Student: A tryptophan stands out in this site on the CZB domain-containing protein from Campylobacter. The target sequence is: MNLKLSGYKAILYDKFENIPDHTSCRFGKWFSSSVKDLLADNKNVIEEVSQHHQNVHNSLLKVMDVVKNEHDIKAGIATLKDVENSSKYGFEILLQAIKAVRK

The starting minibinder is: SEEDEIVDLYILAASSLPQDVKDYLVLREFFGDDDDDDFFSEDTYFEFIDDLDEYRDALKNLPRKYKLSPEQRQLVEEKEAKIDFWIDRLKELV

This is the structural model for those sequences.
């Protein structure tokens, strides 16, 4: 799950990698197959994790836009911190749900 | 300053990547035997090692590019050590 590094590279190296759609990335594919089966009885958790994952992708696209097109490094840095928060919240929710099912 | 923000961003990246490795390995403990699961492939370990190496090198070069405060220098040293630890952990798994 290295998409966050693309955001750092945009700001630090002026390098703009493609950000795939949230359903096409390695995590998104794994989430929609393996996780959905494991957590099938907990649709609220699936939706909440999915929302945070989409926010990671959307915020990364915003980082690319503000840095590449607007040349606004400060906005890029602030947005990248939002990426980190969304990633953290999504992982915490996911892990707790997995632990509850797996014991 | 803008230079301090850039240095702080390098430090943030160097904190973020080891946390991602840790999170990945925790998830792998719950899902480790899925033959069809491309997410938990050995290639991901090599990708993490390459990324960690890149940021360790970047941290080593920071004092040559920027004048670091004592606090920034201490953070850089801490992040370098954490990166070395996780590279070693990943190499044990491949």
């Amino acid at each position: 799950m290295n998409l966050k590094l693309s955001g750092y590279k945009a700001i630090l190296y002026d390098k703009f990698e493609n950000i795939p759609d949230h359903t096409s990335c390695r995590f998104g594919k794994w989430f929609s197959s393996s996780v959905k089966d494991l957590l099938a009885d907990n649709k609220n958790v699936i939706e909440e994790v999915s929302q945070h994952h989409q926010n990671v992708h959307n915020s990364l696209l915003k980082v690319m836009d503000v840095v590449k097109n607007e040349h606004d490094i400060k906005a890029g840095i602030a947005t990248l911190k939002d990426v980190e928060n969304s990633s953290k919240y999504g992982f915490e929710i996911l892990l707790q749900a997995i632990k509850a099912v797996r014991k | 300053s803008e230079e301090d923000e850039i240095v702080d961003l390098y430090i943030l990246a160097a904190s973020s990547l080891p946390q991602d490795v840790k999170d990945y390995l925790v998830l792998r403990e719950f899902f480790g035997d899925d033959d069809d699961d491309d997410f938990f492939s050995e290639d991901t370990y090599f990708e993490f090692i390459d990324d960690l190496d890149e940021y360790r090198d970047a941290l080593k070069n920071l004092p040559r590019k920027y004048k670091l405060s004592p606090e920034q220098r201490q953070l850089v040293e801490e992040k370098e050590a954490k990166i070395d630890f996780w590279i070693d952990r990943l190499k044990e798994l491949v």

What meets that tryptophan?

Tutor: Binder L27, F31, F39 and F40 gather around it, at target W30, while binder L9, L12 and A13 lie against target Y8. All structures and binding changes here are computed, not measured. Each mutant is compared with the parent sequence, the best binder so far.

Student: Is L9V a fair shorthand for an edit?

Tutor: We write L9->V, always meaning the binder, and join simultaneous edits with slashes.

Student: Then is L9->V/L12->F/F40->H a gain, a loss or neutral?

Tutor: A large predicted loss. The binder sits differently, with both leucine positions leaving the target's Y8 patch and position 40 leaving its W30. No single edit can be blamed.

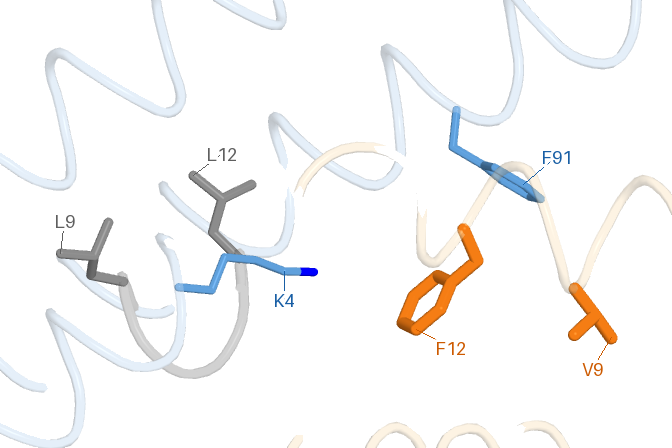
L9->V and L12->F near target K4 and F91, with the old binder overlaid on the new pose (old side chains gray, new orange, target blue). Throughout, dashed lines are the polar contacts of just the one model drawn; only those that persist from model to model count as bonds in the text.

Student: How does L9->K/D37->N/F39->L fare?

Tutor: Far worse, with no reliable pose predicted. Binder L9 had nestled among target Y8, I11, L12 and I77, where a charge probably fits poorly. But the edits also alter two partners of target W30.

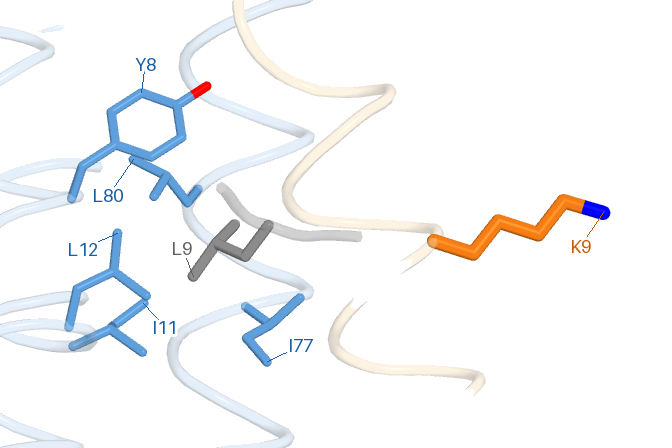
L9->K overlaid on the earlier pose, with target Y8, I11, L12 and I77.

Student: Is L12->V good or bad for binding?

Tutor: Bad, as modelled. Valine still touches target Y8, but is shorter and probably covers the ring less well.

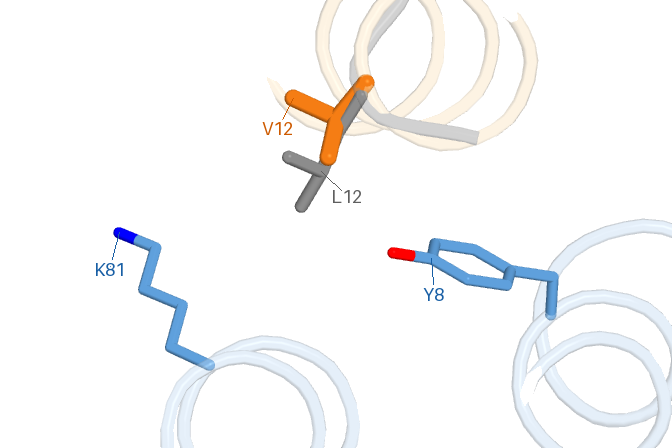
L12->V with target Y8 and K81.

Student: What does L27->G do to binding strength?

Tutor: Predicted strength falls sharply. Leucine's contacts with target W30 and F91 vanish. Glycine likely leaves a cavity and may loosen the helix.

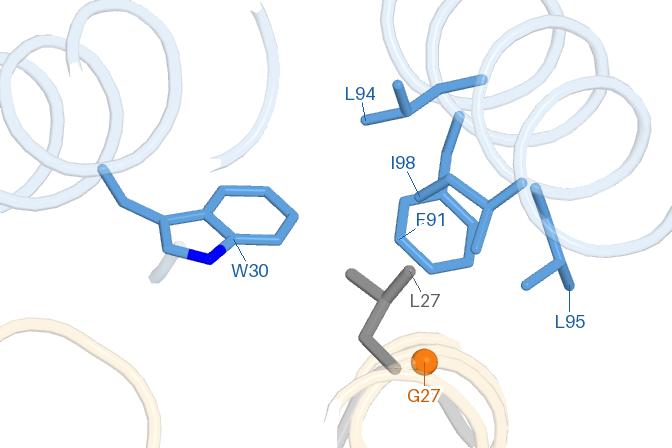
L27->G with target W30, F91 and L94.

Student: Does V26->I damage the interface?

Tutor: No, predicted binding benefits, and this becomes the parent sequence. Both side chains rest on target L95, and isoleucine's extra carbon may fill that hydrophobic spot better.

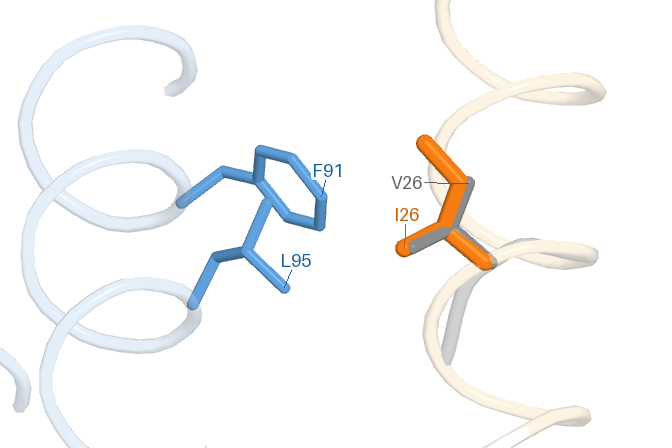
V26->I with target F91 and L95.

Student: How would you label D23->E?

Tutor: Neutral in the prediction, so it is not adopted. Either acid lies against target F91, suggesting some freedom in length.

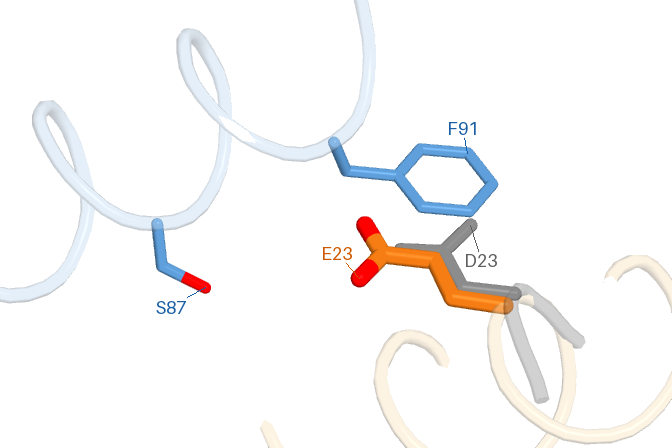
D23->E with target S87 and F91.

Student: How does E2->M compare?

Tutor: It is predicted to fare about equally, and is left out. Methionine reaches target I73 and K74, where glutamate had no lasting contact, but this apparently adds little.

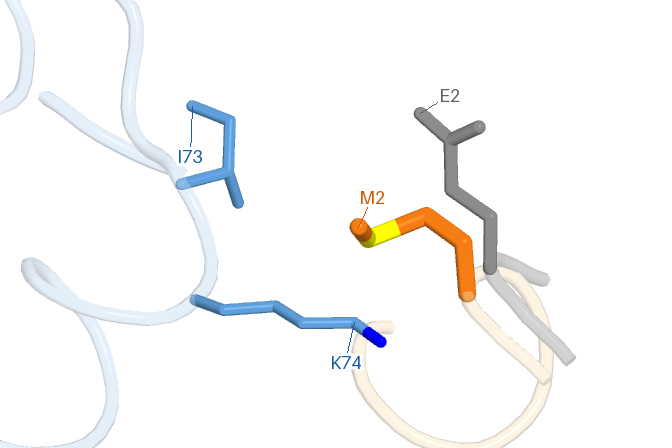
E2->M with target I73 and K74.

Student: Good or bad: L9->I/Y24->E/F30->Y?

Tutor: Very bad, by prediction. The pose shifts, and position 9 loses its hydrophobic pocket. Binder Y30 keeps target I98, K99 and R102 but loses L95, while position 24 has no stable contact either way. Their separate effects are unknown.

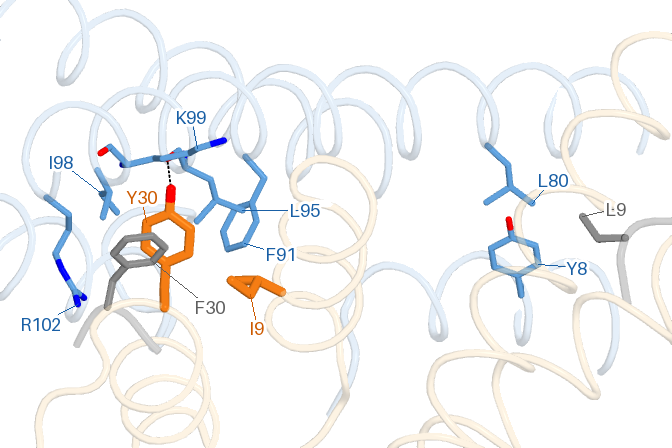
F30->Y and L9->I with target Y8, L80, L95 and I98.

Student: What is the impact of I6->V/L9->R/F48->H?

Tutor: Computed binding weakens greatly, in a different pose. Position 6 leaves target L12, position 9 its pocket, and position 48 target N2. Arginine in a greasy pocket is a plausible culprit, though not tested alone.

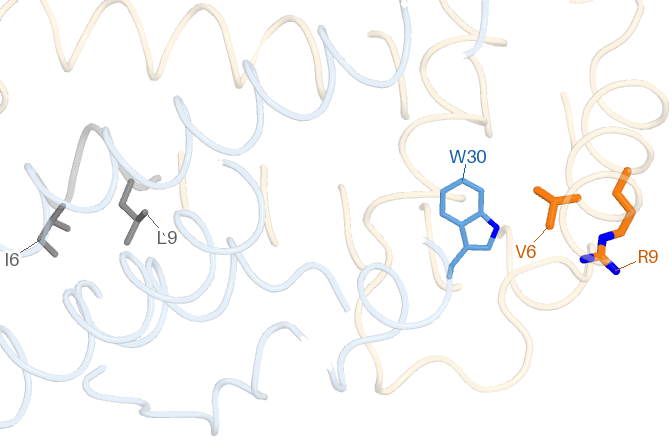
L9->R and I6->V with target W30, the old binder overlaid on the new pose.

Student: Does L12->N harm the interface?

Tutor: Yes, predicted binding suffers. Asparagine trades packing against target Y8 for a hydrogen bond to it. As with valine, less of the ring is probably covered.

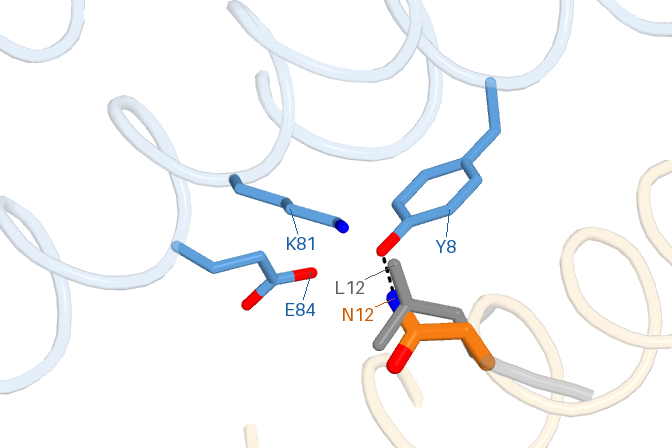
L12->N with target Y8, K81 and E84.

Student: Gain, loss or neutral for L12->N/F30->R/F40->L?

Tutor: A predicted loss, as with L12->N alone. Binder R30 touches target L38 and I98 but gives up L95, K99 and the backbone hydrogen bond to R102. Binder L40 still meets target W30.

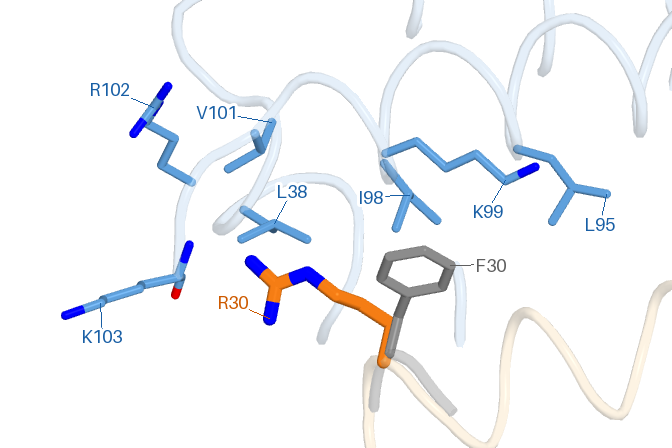
F30->R with target L38, L95, I98 and R102.

Student: How does L12->E fare?

Tutor: Far worse in the model. Glutamate still lies on target Y8 but brings a negative charge near target E84. Repulsion could explain why it costs more than valine or asparagine.

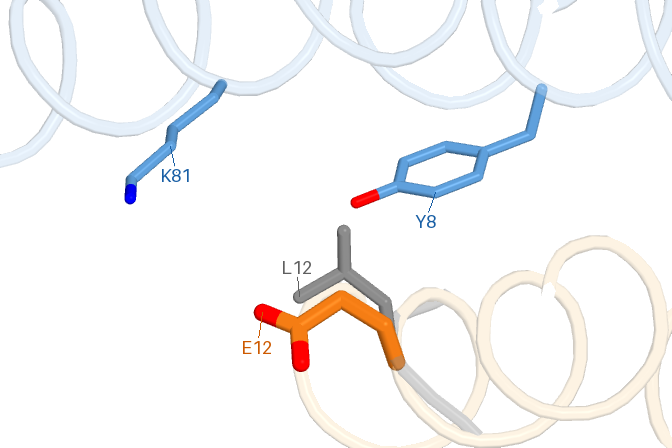
L12->E with target Y8 and K81.

Student: Is F39->R good or bad?

Tutor: Bad for predicted binding. Phenylalanine spans target M1, R26, F27 and W30, whereas arginine keeps only W30. A flat, uncharged ring seems to suit this surface better.

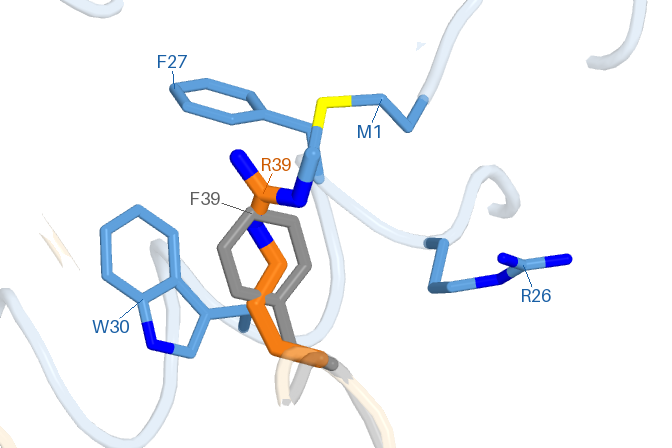
F39->R with target M1, R26, F27 and W30.

Student: How does L9->V/D23->E/F48->Y affect binding strength?

Tutor: Predicted strength increases, and all three edits enter the parent sequence. Binder V9 retains target Y8, I11, L12 and I77, losing only L80, so valine can fit here despite the earlier mutant containing it. Binder E23 stays on target F91, and binder Y48 on target N2. These similar contacts don't explain the gain.

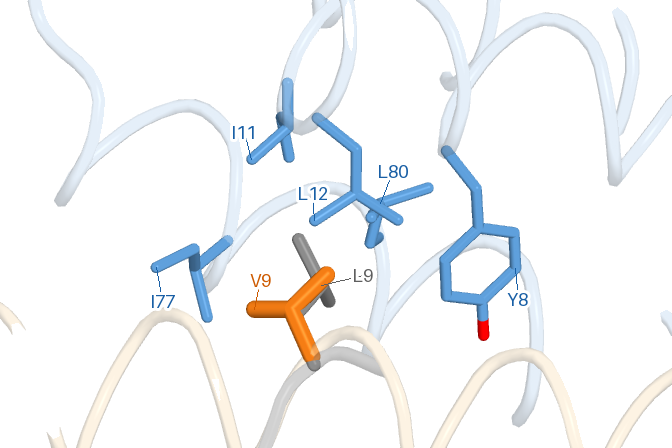
L9->V with target Y8, I11, L12, I77 and L80.

Student: Is V21->S/D37->T/P70->K damaging?

Tutor: Yes, predicted binding suffers badly and the pose changes. Only binder D37 had even grazed the target, at W30 and S34, and threonine does not. Contacts explain little here, though the binder's own shape may be affected.

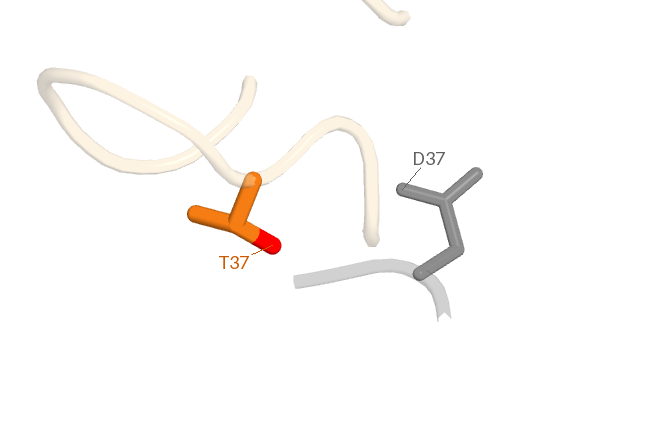
D37->T, with the old binder overlaid on the new pose and no target residue close enough to draw.

Student: Which label fits E5->A/D20->S/Y55->W?

Tutor: Neutral, as computed, so the parent sequence stays. Alanine drops the salt bridge to target K74, and serine turns the one to target K4 into a hydrogen bond. Tryptophan extends from target L5 to L12 and Y13, perhaps compensating.

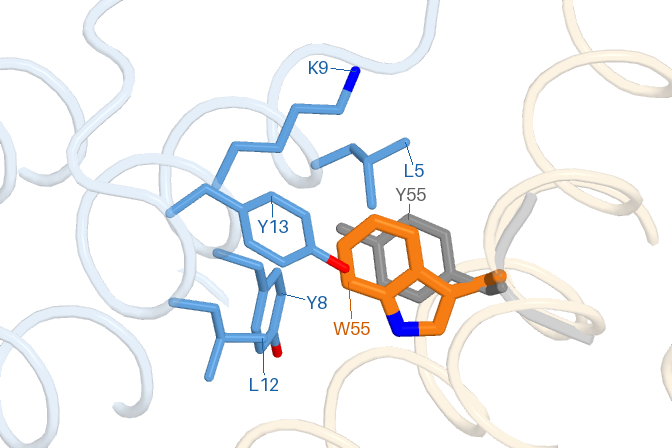
Y55->W with target L5, L12 and Y13.

Student: How does E5->K/Y10->N/F30->Y compare?

Tutor: It is predicted to fare far worse, in another pose. Position 5 loses target K74, which lysine might repel. Position 10 leaves target L12 and Y13 and only brushes K99, while position 30 loses target I98, K99 and R102. Any of the edits could be responsible.

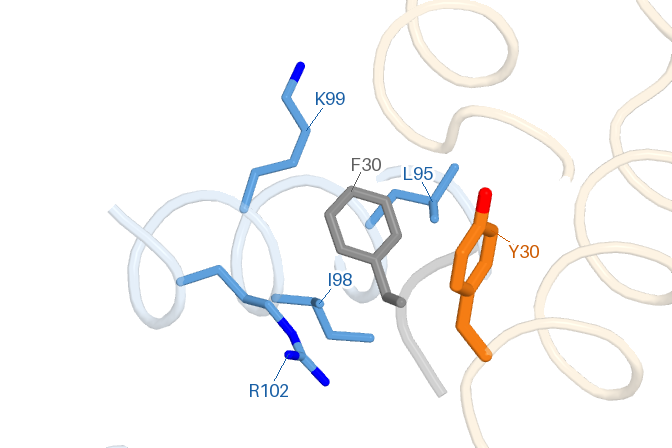
F30->Y with target L95, I98, K99 and R102.

Student: Good or bad: P18->I/D53->K/R89->E?

Tutor: Good, by prediction, and all three are kept. None of these positions holds a target contact before or after, so the effect is presumably indirect. Replacing proline might steady the first helix.

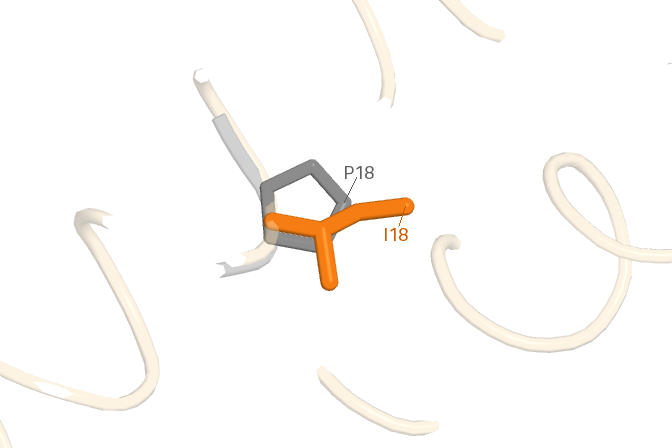
P18->I, with no target residue close enough to draw.

Student: Which design is best overall?

Tutor: That one, carrying V26->I, L9->V/D23->E/F48->Y and P18->I/D53->K/R89->E. Its interface is confidently modelled, and its predicted binding is far better than the start's. Its sequence is: SEEDEIVDVYILAASSLIQDVKEYLILREFFGDDDDDDFFSEDTYFEYIDDLKEYRDALKNLPRKYKLSPEQRQLVEEKEAKIDFWIDELKELV

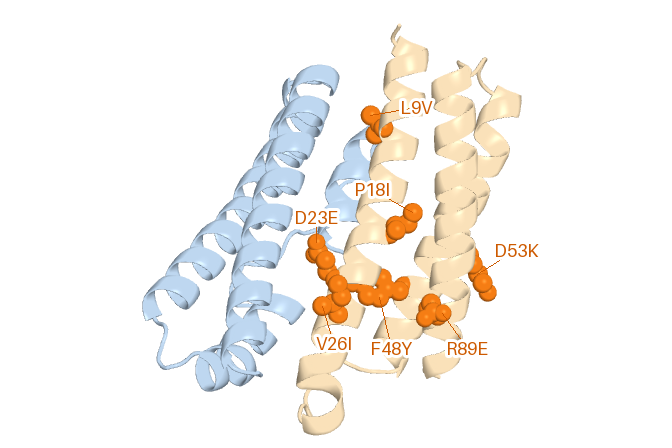
The final complex, target pale blue and binder pale orange, with side chains that differ from the start as orange spheres.

Student: What does this target want from a binder?

Tutor: The predictions favor hydrophobic cover on two patches. Around target Y8, they favor leucine or valine at binder position 9 and leucine at 12. Around target W30, F91 and L95, they favor isoleucine at 26, leucine at 27 and phenylalanine at 39. The best design also keeps phenylalanines at 30, 31 and 40, and acids at 5, 20 and 47 facing target K74, K4 and R26, though none of these is tested alone.

The predictions argue against glycine at 27, arginine at 39, and smaller or polar residues at 12, especially an acid near target E84. Positive charge at 9 and tyrosine at 30 are suspect too, but appear only alongside other edits.